Target, a bacterial YdhG-like domain-containing protein: MSSENKTQPTEADVIEFINQVENAQRREDALVLLDMFKDITGEQPVLWGSSIIGFGTYTYALASGKKQAFMRSGFSPRKQNLSVYVGAGMAEKPELMENLGKHKTSKACLYINKLADVDLAVLASIIKSDIAVMNLRYPE

Starting minibinder: GISRAELEEFFKLARPLEALLRSYLEKPSEDVREMARDVFEIRAAQMDKEEARRARRLFRKIMGEDQ

The predicted pose of the binder on its target:
Amino acid sequence: MSSENKTQPTEADVIEFINQVENAQRREDALVLLDMFKDITGEQPVLWGSSIIGFGTYTYALASGKKQAFMRSGFSPRKQNLSVYVGAGMAEKPELMENLGKHKTSKACLYINKLADVDLAVLASIIKSDIAVMNLRYPE
Amino acid sequence: GISRAELEEFFKLARPLEALLRSYLEKPSEDVREMARDVFEIRAAQMDKEEARRARRLFRKIMGEDQ
Repeated sequence: MSSENKTQPTEADVIEFINQVENAQRREDALVLLDMFKDITGEQPVLWGSSIIGFGTYTYALASGKKQAFMRSGFSPRKQNLSVYVGAGMAEKPELMENLGKHKTSKACLYINKLADVDLAVLASIIKSDIAVMNLRYPE
Repeated sequence: GISRAELEEFFKLARPLEALLRSYLEKPSEDVREMARDVFEIRAAQMDKEEARRARRLFRKIMGEDQ
């Protein structure tokens, strides 16, 4: 990193993180998701903490009235899966999940073992649904 | 365990974690626990030291790590 800096240091940090993912299939899938999120959101990727790749931010009010920012959407390549932060999108258009392919969910996240298990166009639609809800809920 | 008042205090400190933690409390899983911990550390880094210490104590109670 320090010997060569790209024009987008935060993206370079994300690429470096992805390159360290041990599972080769998950590493390649993370690159596909990276490009998909960039295309859908129009945002540059930012590494949040040690492992979460975020796209965009939103602002919410603390109880004190002060404002705090957090990532608007993103994903994390985990040891056992790709964790995709699309809870709002899944809640908004749950019918998309029927045609996605093999997956697991929680209220906040979609979990996919590998992208070959899912229809990428359906996944993109779920991400778009999530971004649309988040944009409406948090204009800023 | 954690009291209702303590849970409400935590969500005021760490609103982005609400969906993850409610998912965990409804149906515990290691995937949700791991994600909640990573998201918590991101949020805690935005707090001052005393606030982070209080939030971390509450987080541990919610995750059942004090039992």

Every structure and every change in binding described here is a computed prediction, not a measurement.

## Round 1

Q: What does E34D, in the binder's third helix, do to the starting design?

A: Predicted affinity stays about the same. E34 forms a salt bridge with target R78, which the shorter aspartate hardly reaches, so this ion pair seems to contribute little. The starting design remains the parent, the best design so far and the one on which each variant is built.

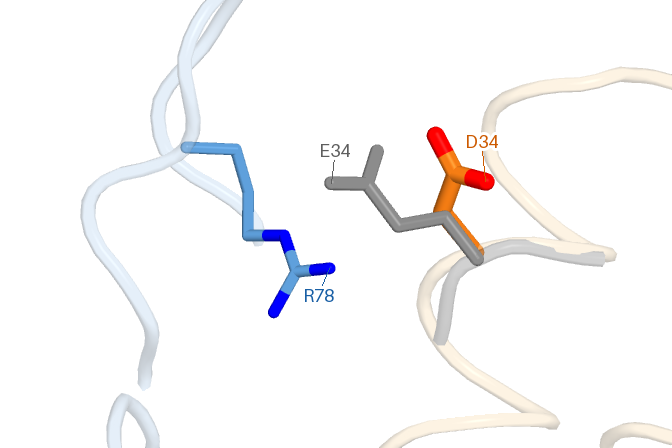
E34D beside target R78, with the old side chain in gray, the new one in orange and target residues in blue. Only one of the repeated predictions is pictured each time, with dashes for its possible hydrogen bonds; the text follows the consensus of the predictions, so the two can differ.

## Round 2

Q: How does the binder fare with E34S/I42H, both in helix 3?

A: It is predicted to bind far worse, and no reliable bound structure emerges. In the parent, I42 rests against target W48, G49, I52 and F70. Polar histidine probably suits this largely hydrophobic patch poorly, though its effect cannot be separated from that of E34S.

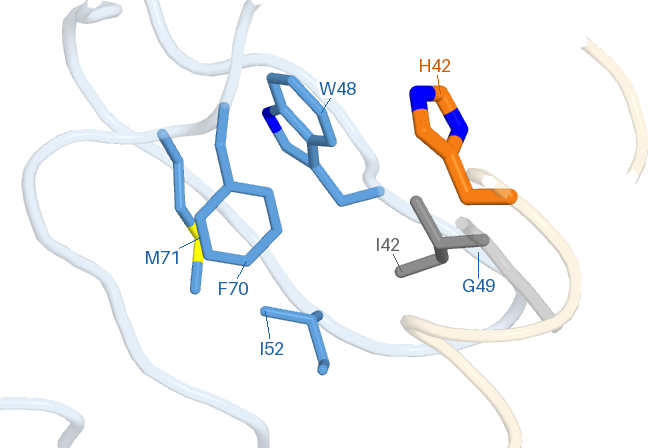
I42H with target W48, G49, I52, F70 and M71.

## Round 3

Q: What follows from P16I, in helix 2?

A: Predicted affinity falls sharply, and the binder's placement becomes uncertain. The compact ring of P16 lies against two target aromatics, Y60 and F70. Isoleucine is also nonpolar, but its branched side chain may not fit the same space.

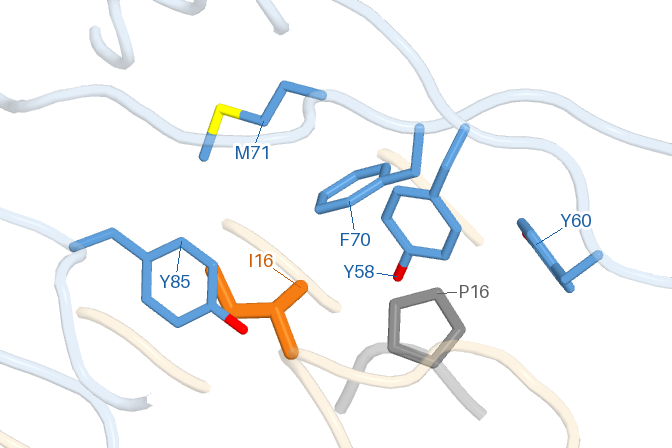
P16I with target Y58, Y60, F70, M71 and Y85.

## Round 4

Q: What is the effect of E41K/Q46G, in helix 3?

A: The pair is predicted to diminish binding and leaves the bound arrangement in doubt. E41 has no consistent target partner, whereas Q46 leans on target Q68 and hydrogen-bonds to the backbone of A69. Glycine removes that side chain and may loosen the helix, but the charge reversal at position 41 could also matter.

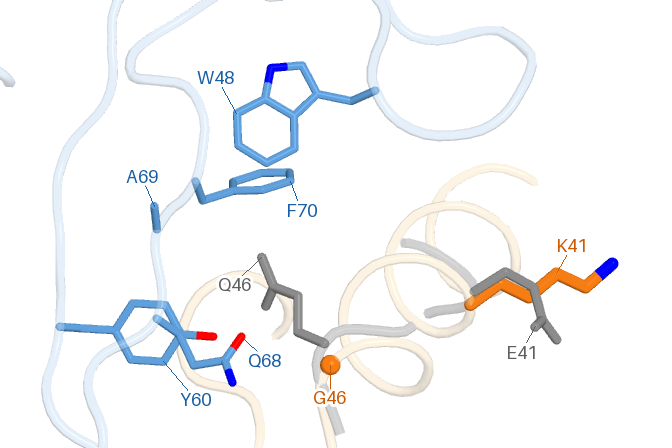
E41K/Q46G with target W48, Y60, Q68, A69 and F70.

## Round 5

Q: Does M35T, in helix 3, alter predicted binding?

A: Not appreciably, so the parent stays. M35 reaches target I52, R78, S83 and Y85. Threonine instead meets target Y85 and C109 and hydrogen-bonds to Y111, while binder D38 picks up contact with target I52. The new interactions plausibly offset those lost.

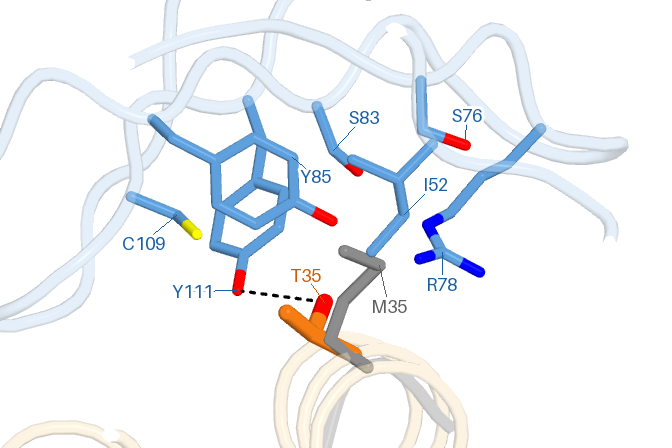
M35T with target I52, S76, R78, S83, Y85, C109 and Y111.

## Round 6

Q: What happens with L20E/D38P, in helices 2 and 3?

A: Predicted affinity drops steeply, with no dependable model of the complex. In the parent, L20 touches target A108, and D38 makes a hydrogen bond to target S51 and a salt bridge with R78. Glutamate brings charge to a nonpolar contact, while proline removes a carboxylate and can kink a helix. Either could be responsible.

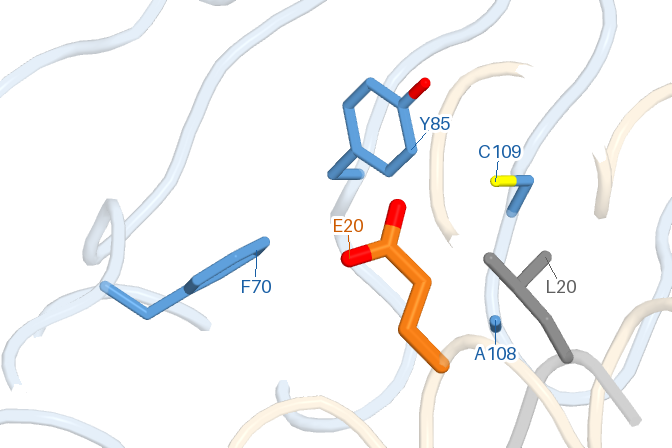
L20E, laid onto the parent's pose, with target F70, Y85, A108 and C109.

## Round 7

Q: How does L17M, in helix 2, compare with the parent?

A: It is predicted to bind worse. Neither leucine nor methionine makes lasting contact with the target here, so the contacts do not explain the result.

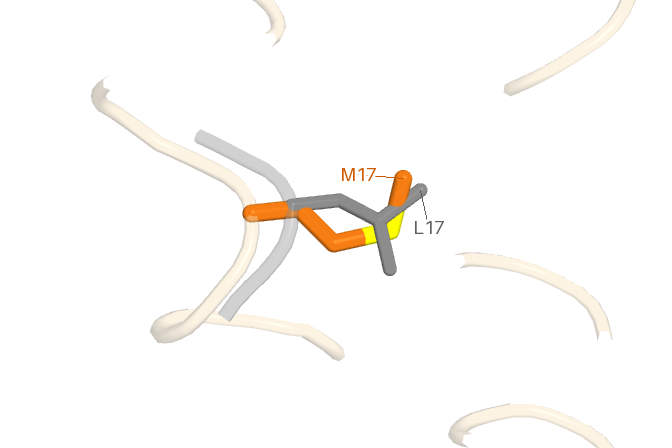
L17M, with no target residue near enough to be drawn.

## Round 8

Q: What does P16L do in helix 2?

A: It is predicted to diminish binding greatly, and the binder can no longer be placed with confidence. Leucine, like isoleucine, fails to stand in for proline against target Y60 and F70. Proline's shape or backbone geometry seems to matter more here than hydrophobicity alone.

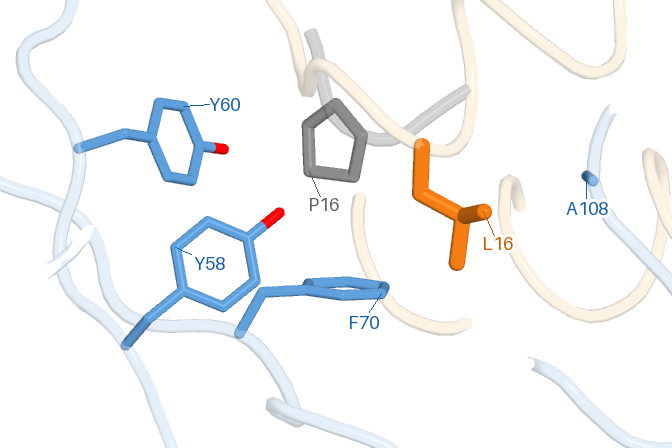
P16L, laid onto the parent's pose, with target Y58, Y60, F70 and A108.

## Round 9

Q: What comes of L20H/V39I, in helices 2 and 3?

A: The variant is predicted to bind far worse, and its position on the target is unresolved. Histidine adds polarity where L20 meets target A108, and isoleucine adds bulk where V39 meets target F70. Both are plausible costs, but this round isolates neither.

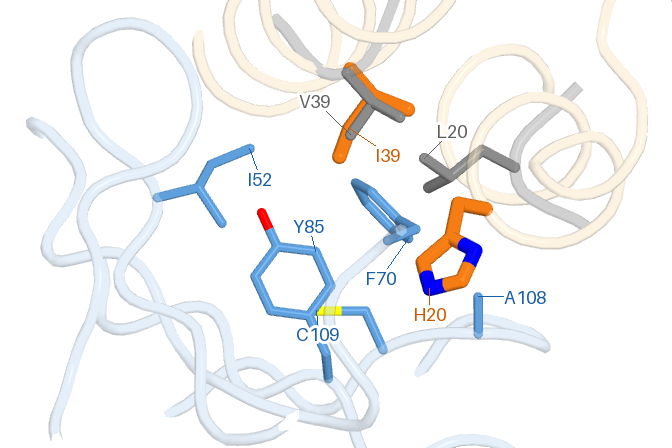
L20H/V39I with target I52, F70, Y85, A108 and C109.

## Round 10

Q: How does the binder respond to L20R, in helix 2?

A: Predicted affinity falls a long way, again without a trustworthy bound structure. This time position 20 alone is responsible. The surface around target A108 probably accommodates a long, charged side chain poorly, a reading consistent with the glutamate and histidine variants.

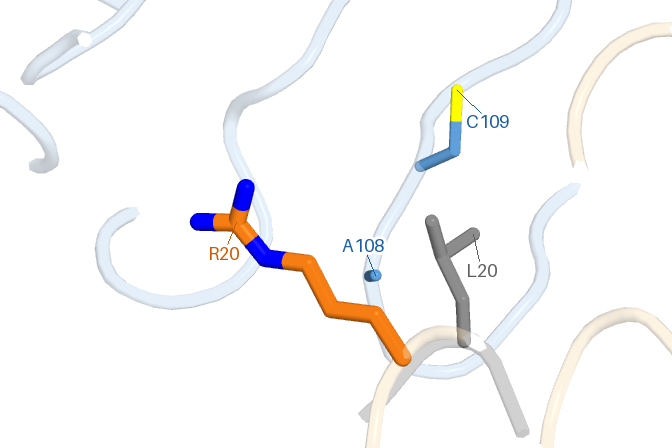
L20R with target A108 and C109.

## Round 11

Q: How does the binder respond to L20F, at the same position?

A: Predicted affinity rises greatly. Leucine reaches only target A108, whereas phenylalanine spans Y85, A108 and C109. Nearby, binder A19 and S23 gain packing against target K107. The broad, nonpolar ring appears to cover a surface that leucine leaves partly bare. The L20F design becomes the parent.

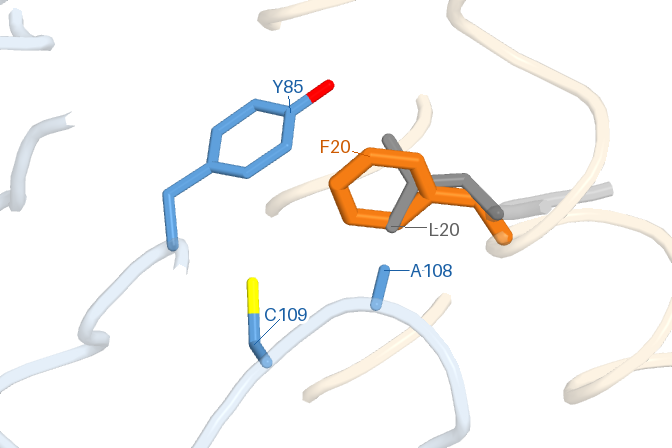
L20F with target Y85, A108 and C109.

## Round 12

Q: What does V39M/I42Y, in helix 3, do to this parent?

A: It is predicted to diminish binding severely, and no convincing complex is obtained. V39 and I42 both rest on target F70, with I42 also against W48, G49 and I52. Two larger side chains may overcrowd this patch, although either alone might account for the loss.

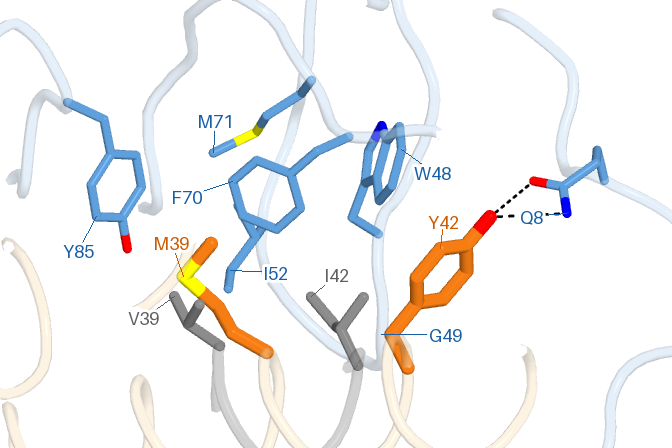
V39M/I42Y with target Q8, W48, G49, I52, F70, M71 and Y85.

## Round 13

Q: What is the result of D31P, early in helix 3?

A: The variant is predicted to bind far worse. D31 hydrogen-bonds to target N81 and lies against Y111, and proline only grazes them. Binder A19 also loses contact with target K107, and the backbone of binder E34 loses a hydrogen bond to target R78, suggesting a wider shift in how the binder sits.

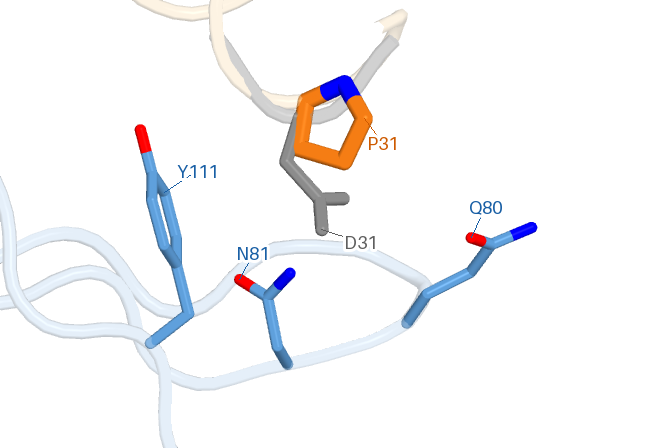
D31P with target Q80, N81 and Y111.

## Round 14

Q: And what of D31A?

A: Predicted affinity falls, though less than with proline. Alanine holds neither target N81 nor Y111, and the bond from the E34 backbone to target R78 disappears again. Since alanine is comfortable in a helix, the loss suggests that the aspartate's own interactions matter.

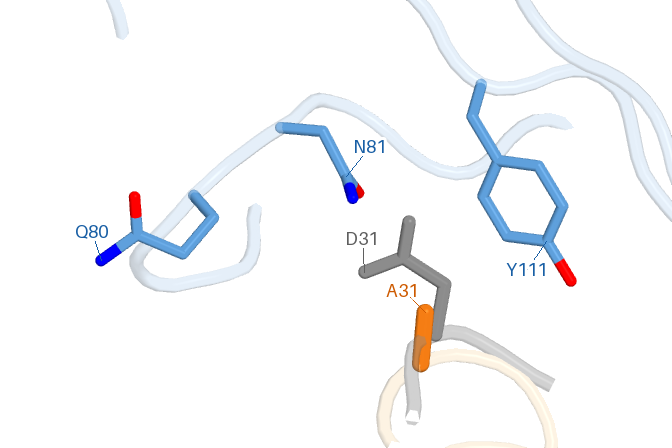
D31A with target Q80, N81 and Y111.

## Round 15

Q: What happens with F11I/R15P, in helices 1 and 2?

A: The pair is predicted to boost binding. Position 11 has no regular target contact before or after. R15 lies against target Y60, while P15 meets both Y60 and L62. Binder R43 trades its hydrogen bond to target Y60 for packing against L62, and binder I42 loses contact with target I52.

Proline is often tolerated near the start of a helix, and its ring may suit this nonpolar surface, but neither substitution can be credited alone. Both are carried into the new parent.

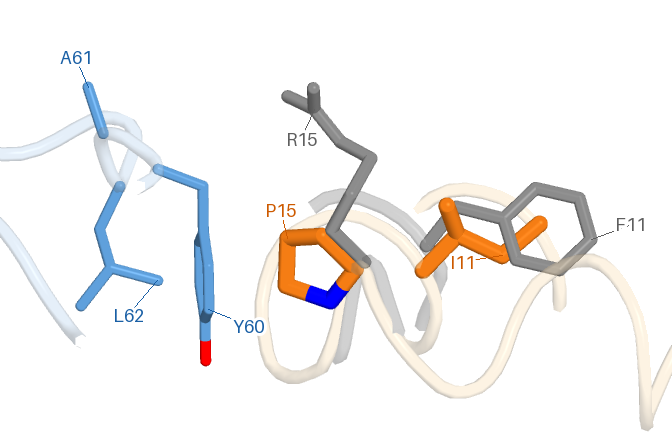
F11I/R15P with target Y60, A61 and L62.

## Round 16

Q: How does R43L, in helix 3, compare with the parent?

A: It is predicted to bind better. Arginine lies against target L62, whereas leucine settles on target F70 and its backbone hydrogen-bonds to Q68. Binder I42 regains target I52, although binder Q46 gives up a hydrogen bond to target Q68. Leucine probably helps by extending the hydrophobic cluster around F70. This variant becomes the parent.

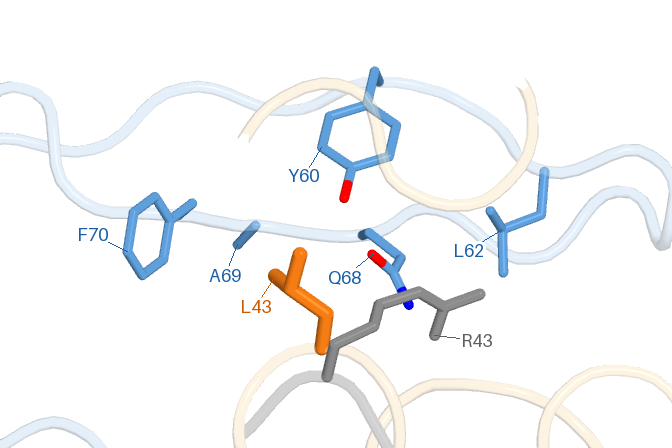
R43L with target Y60, L62, Q68, A69 and F70.

## Round 17

Q: What is the effect of E34A, in helix 3?

A: Predicted affinity is essentially unchanged, and the parent is retained. E34 now hydrogen-bonds to target R78 through its backbone, which alanine does too. As with E34D, the glutamate side chain appears dispensable.

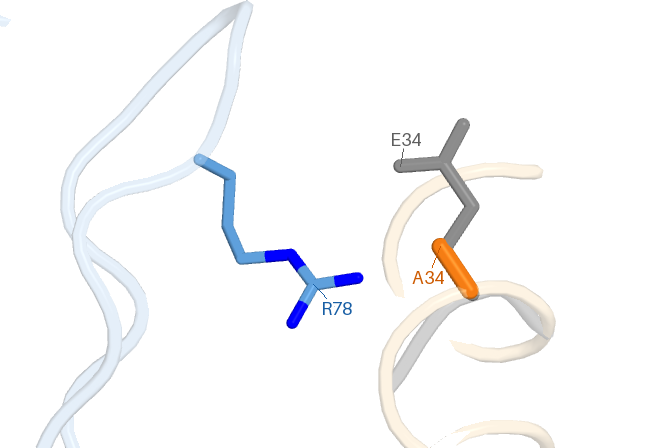
E34A beside target R78.

## Round 18

Q: What does F20L, in helix 2, do to the current parent?

A: It is predicted to diminish binding. Leucine keeps target A108 but loses Y85 and C109. Binder M35 shifts from target R78 and S83 toward C109, and the backbones of binder P16 and Q46 gain hydrogen bonds to target Y85 and Q68, respectively. These adjustments apparently do not make up for the missing ring, so F20 stays.

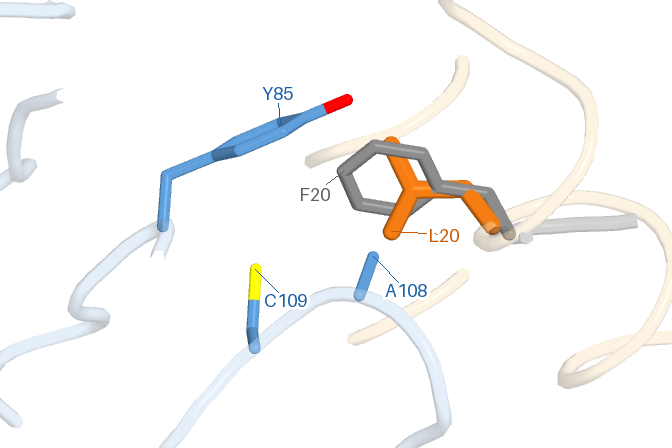
F20L with target Y85, A108 and C109.

## Round 19

Q: What comes of L43N/M47Y, in helix 3 and the loop after it?

A: Predicted affinity falls. Asparagine keeps the backbone hydrogen bond to target Q68 but leaves F70, instead touching and hydrogen-bonding to Y60. M47 only brushes target Q68, whereas tyrosine rests on L62. Losing the nonpolar contact with F70 may outweigh the additions, though the two substitutions are not tested separately.

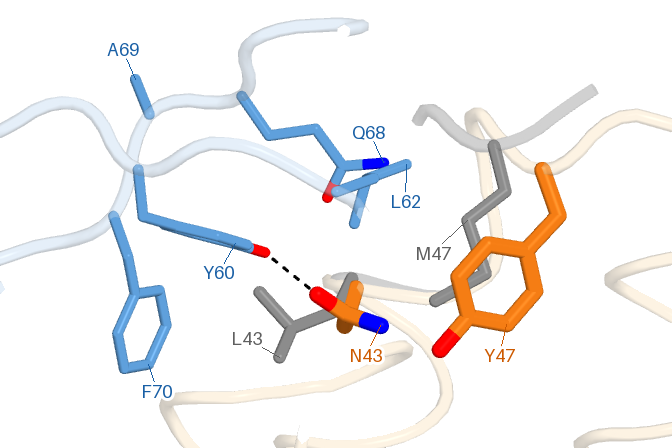
L43N/M47Y with target Y60, L62, Q68, A69 and F70.

## The resulting design

The best design overall is the parent from round 16, which carries F11I/R15P/L20F/R43L. It is predicted to bind far better than the start, and its interface is modelled with confidence.

Its sequence: GISRAELEEFIKLAPPLEAFLRSYLEKPSEDVREMARDVFEILAAQMDKEEARRARRLFRKIMGEDQ

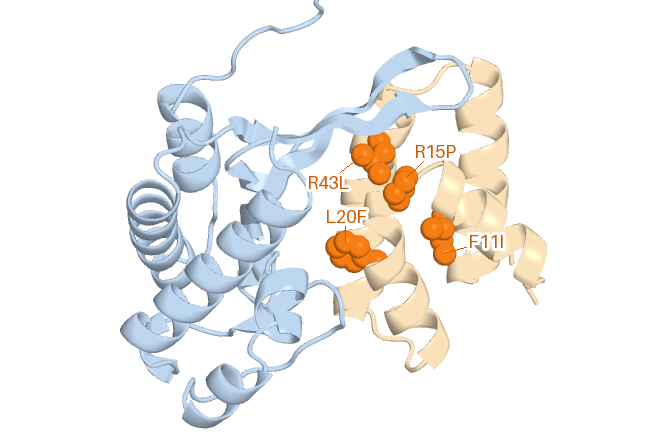
The whole final complex, with the target in pale blue, the binder in pale orange and the side chains that differ from the start as orange spheres.

## What the predictions favor

The predictions favor a closely fitted nonpolar face on binder helices 2 and 3. Position 20 does best with phenylalanine, which spans target Y85, A108 and C109. Position 16 prefers proline against target Y60 and F70, and position 43 prefers leucine to arginine beside F70. Binder V39 and I42 complete that cluster and P15 adjoins it on target Y60, although these three positions are tested only in paired substitutions.

Polar contacts flank this core. Aspartate is favored at binder position 31, facing target N81 and Y111. The best design also keeps D38 against target S51 and R78, and Q46 against target Q68 and A69, while binder S23 and E26 engage target K107, though none of these is tested alone. There is more freedom at position 34, which accepts aspartate or alanine, and at position 35, which accepts threonine.

The predictions argue against charged or polar residues at position 20, larger aliphatic residues at 16, proline or alanine at 31, and methionine at 17. With less certainty, because the evidence comes from pairs, they also disfavor extra bulk at 39 and 42, histidine at 42, proline at 38, asparagine at 43 and glycine at 46.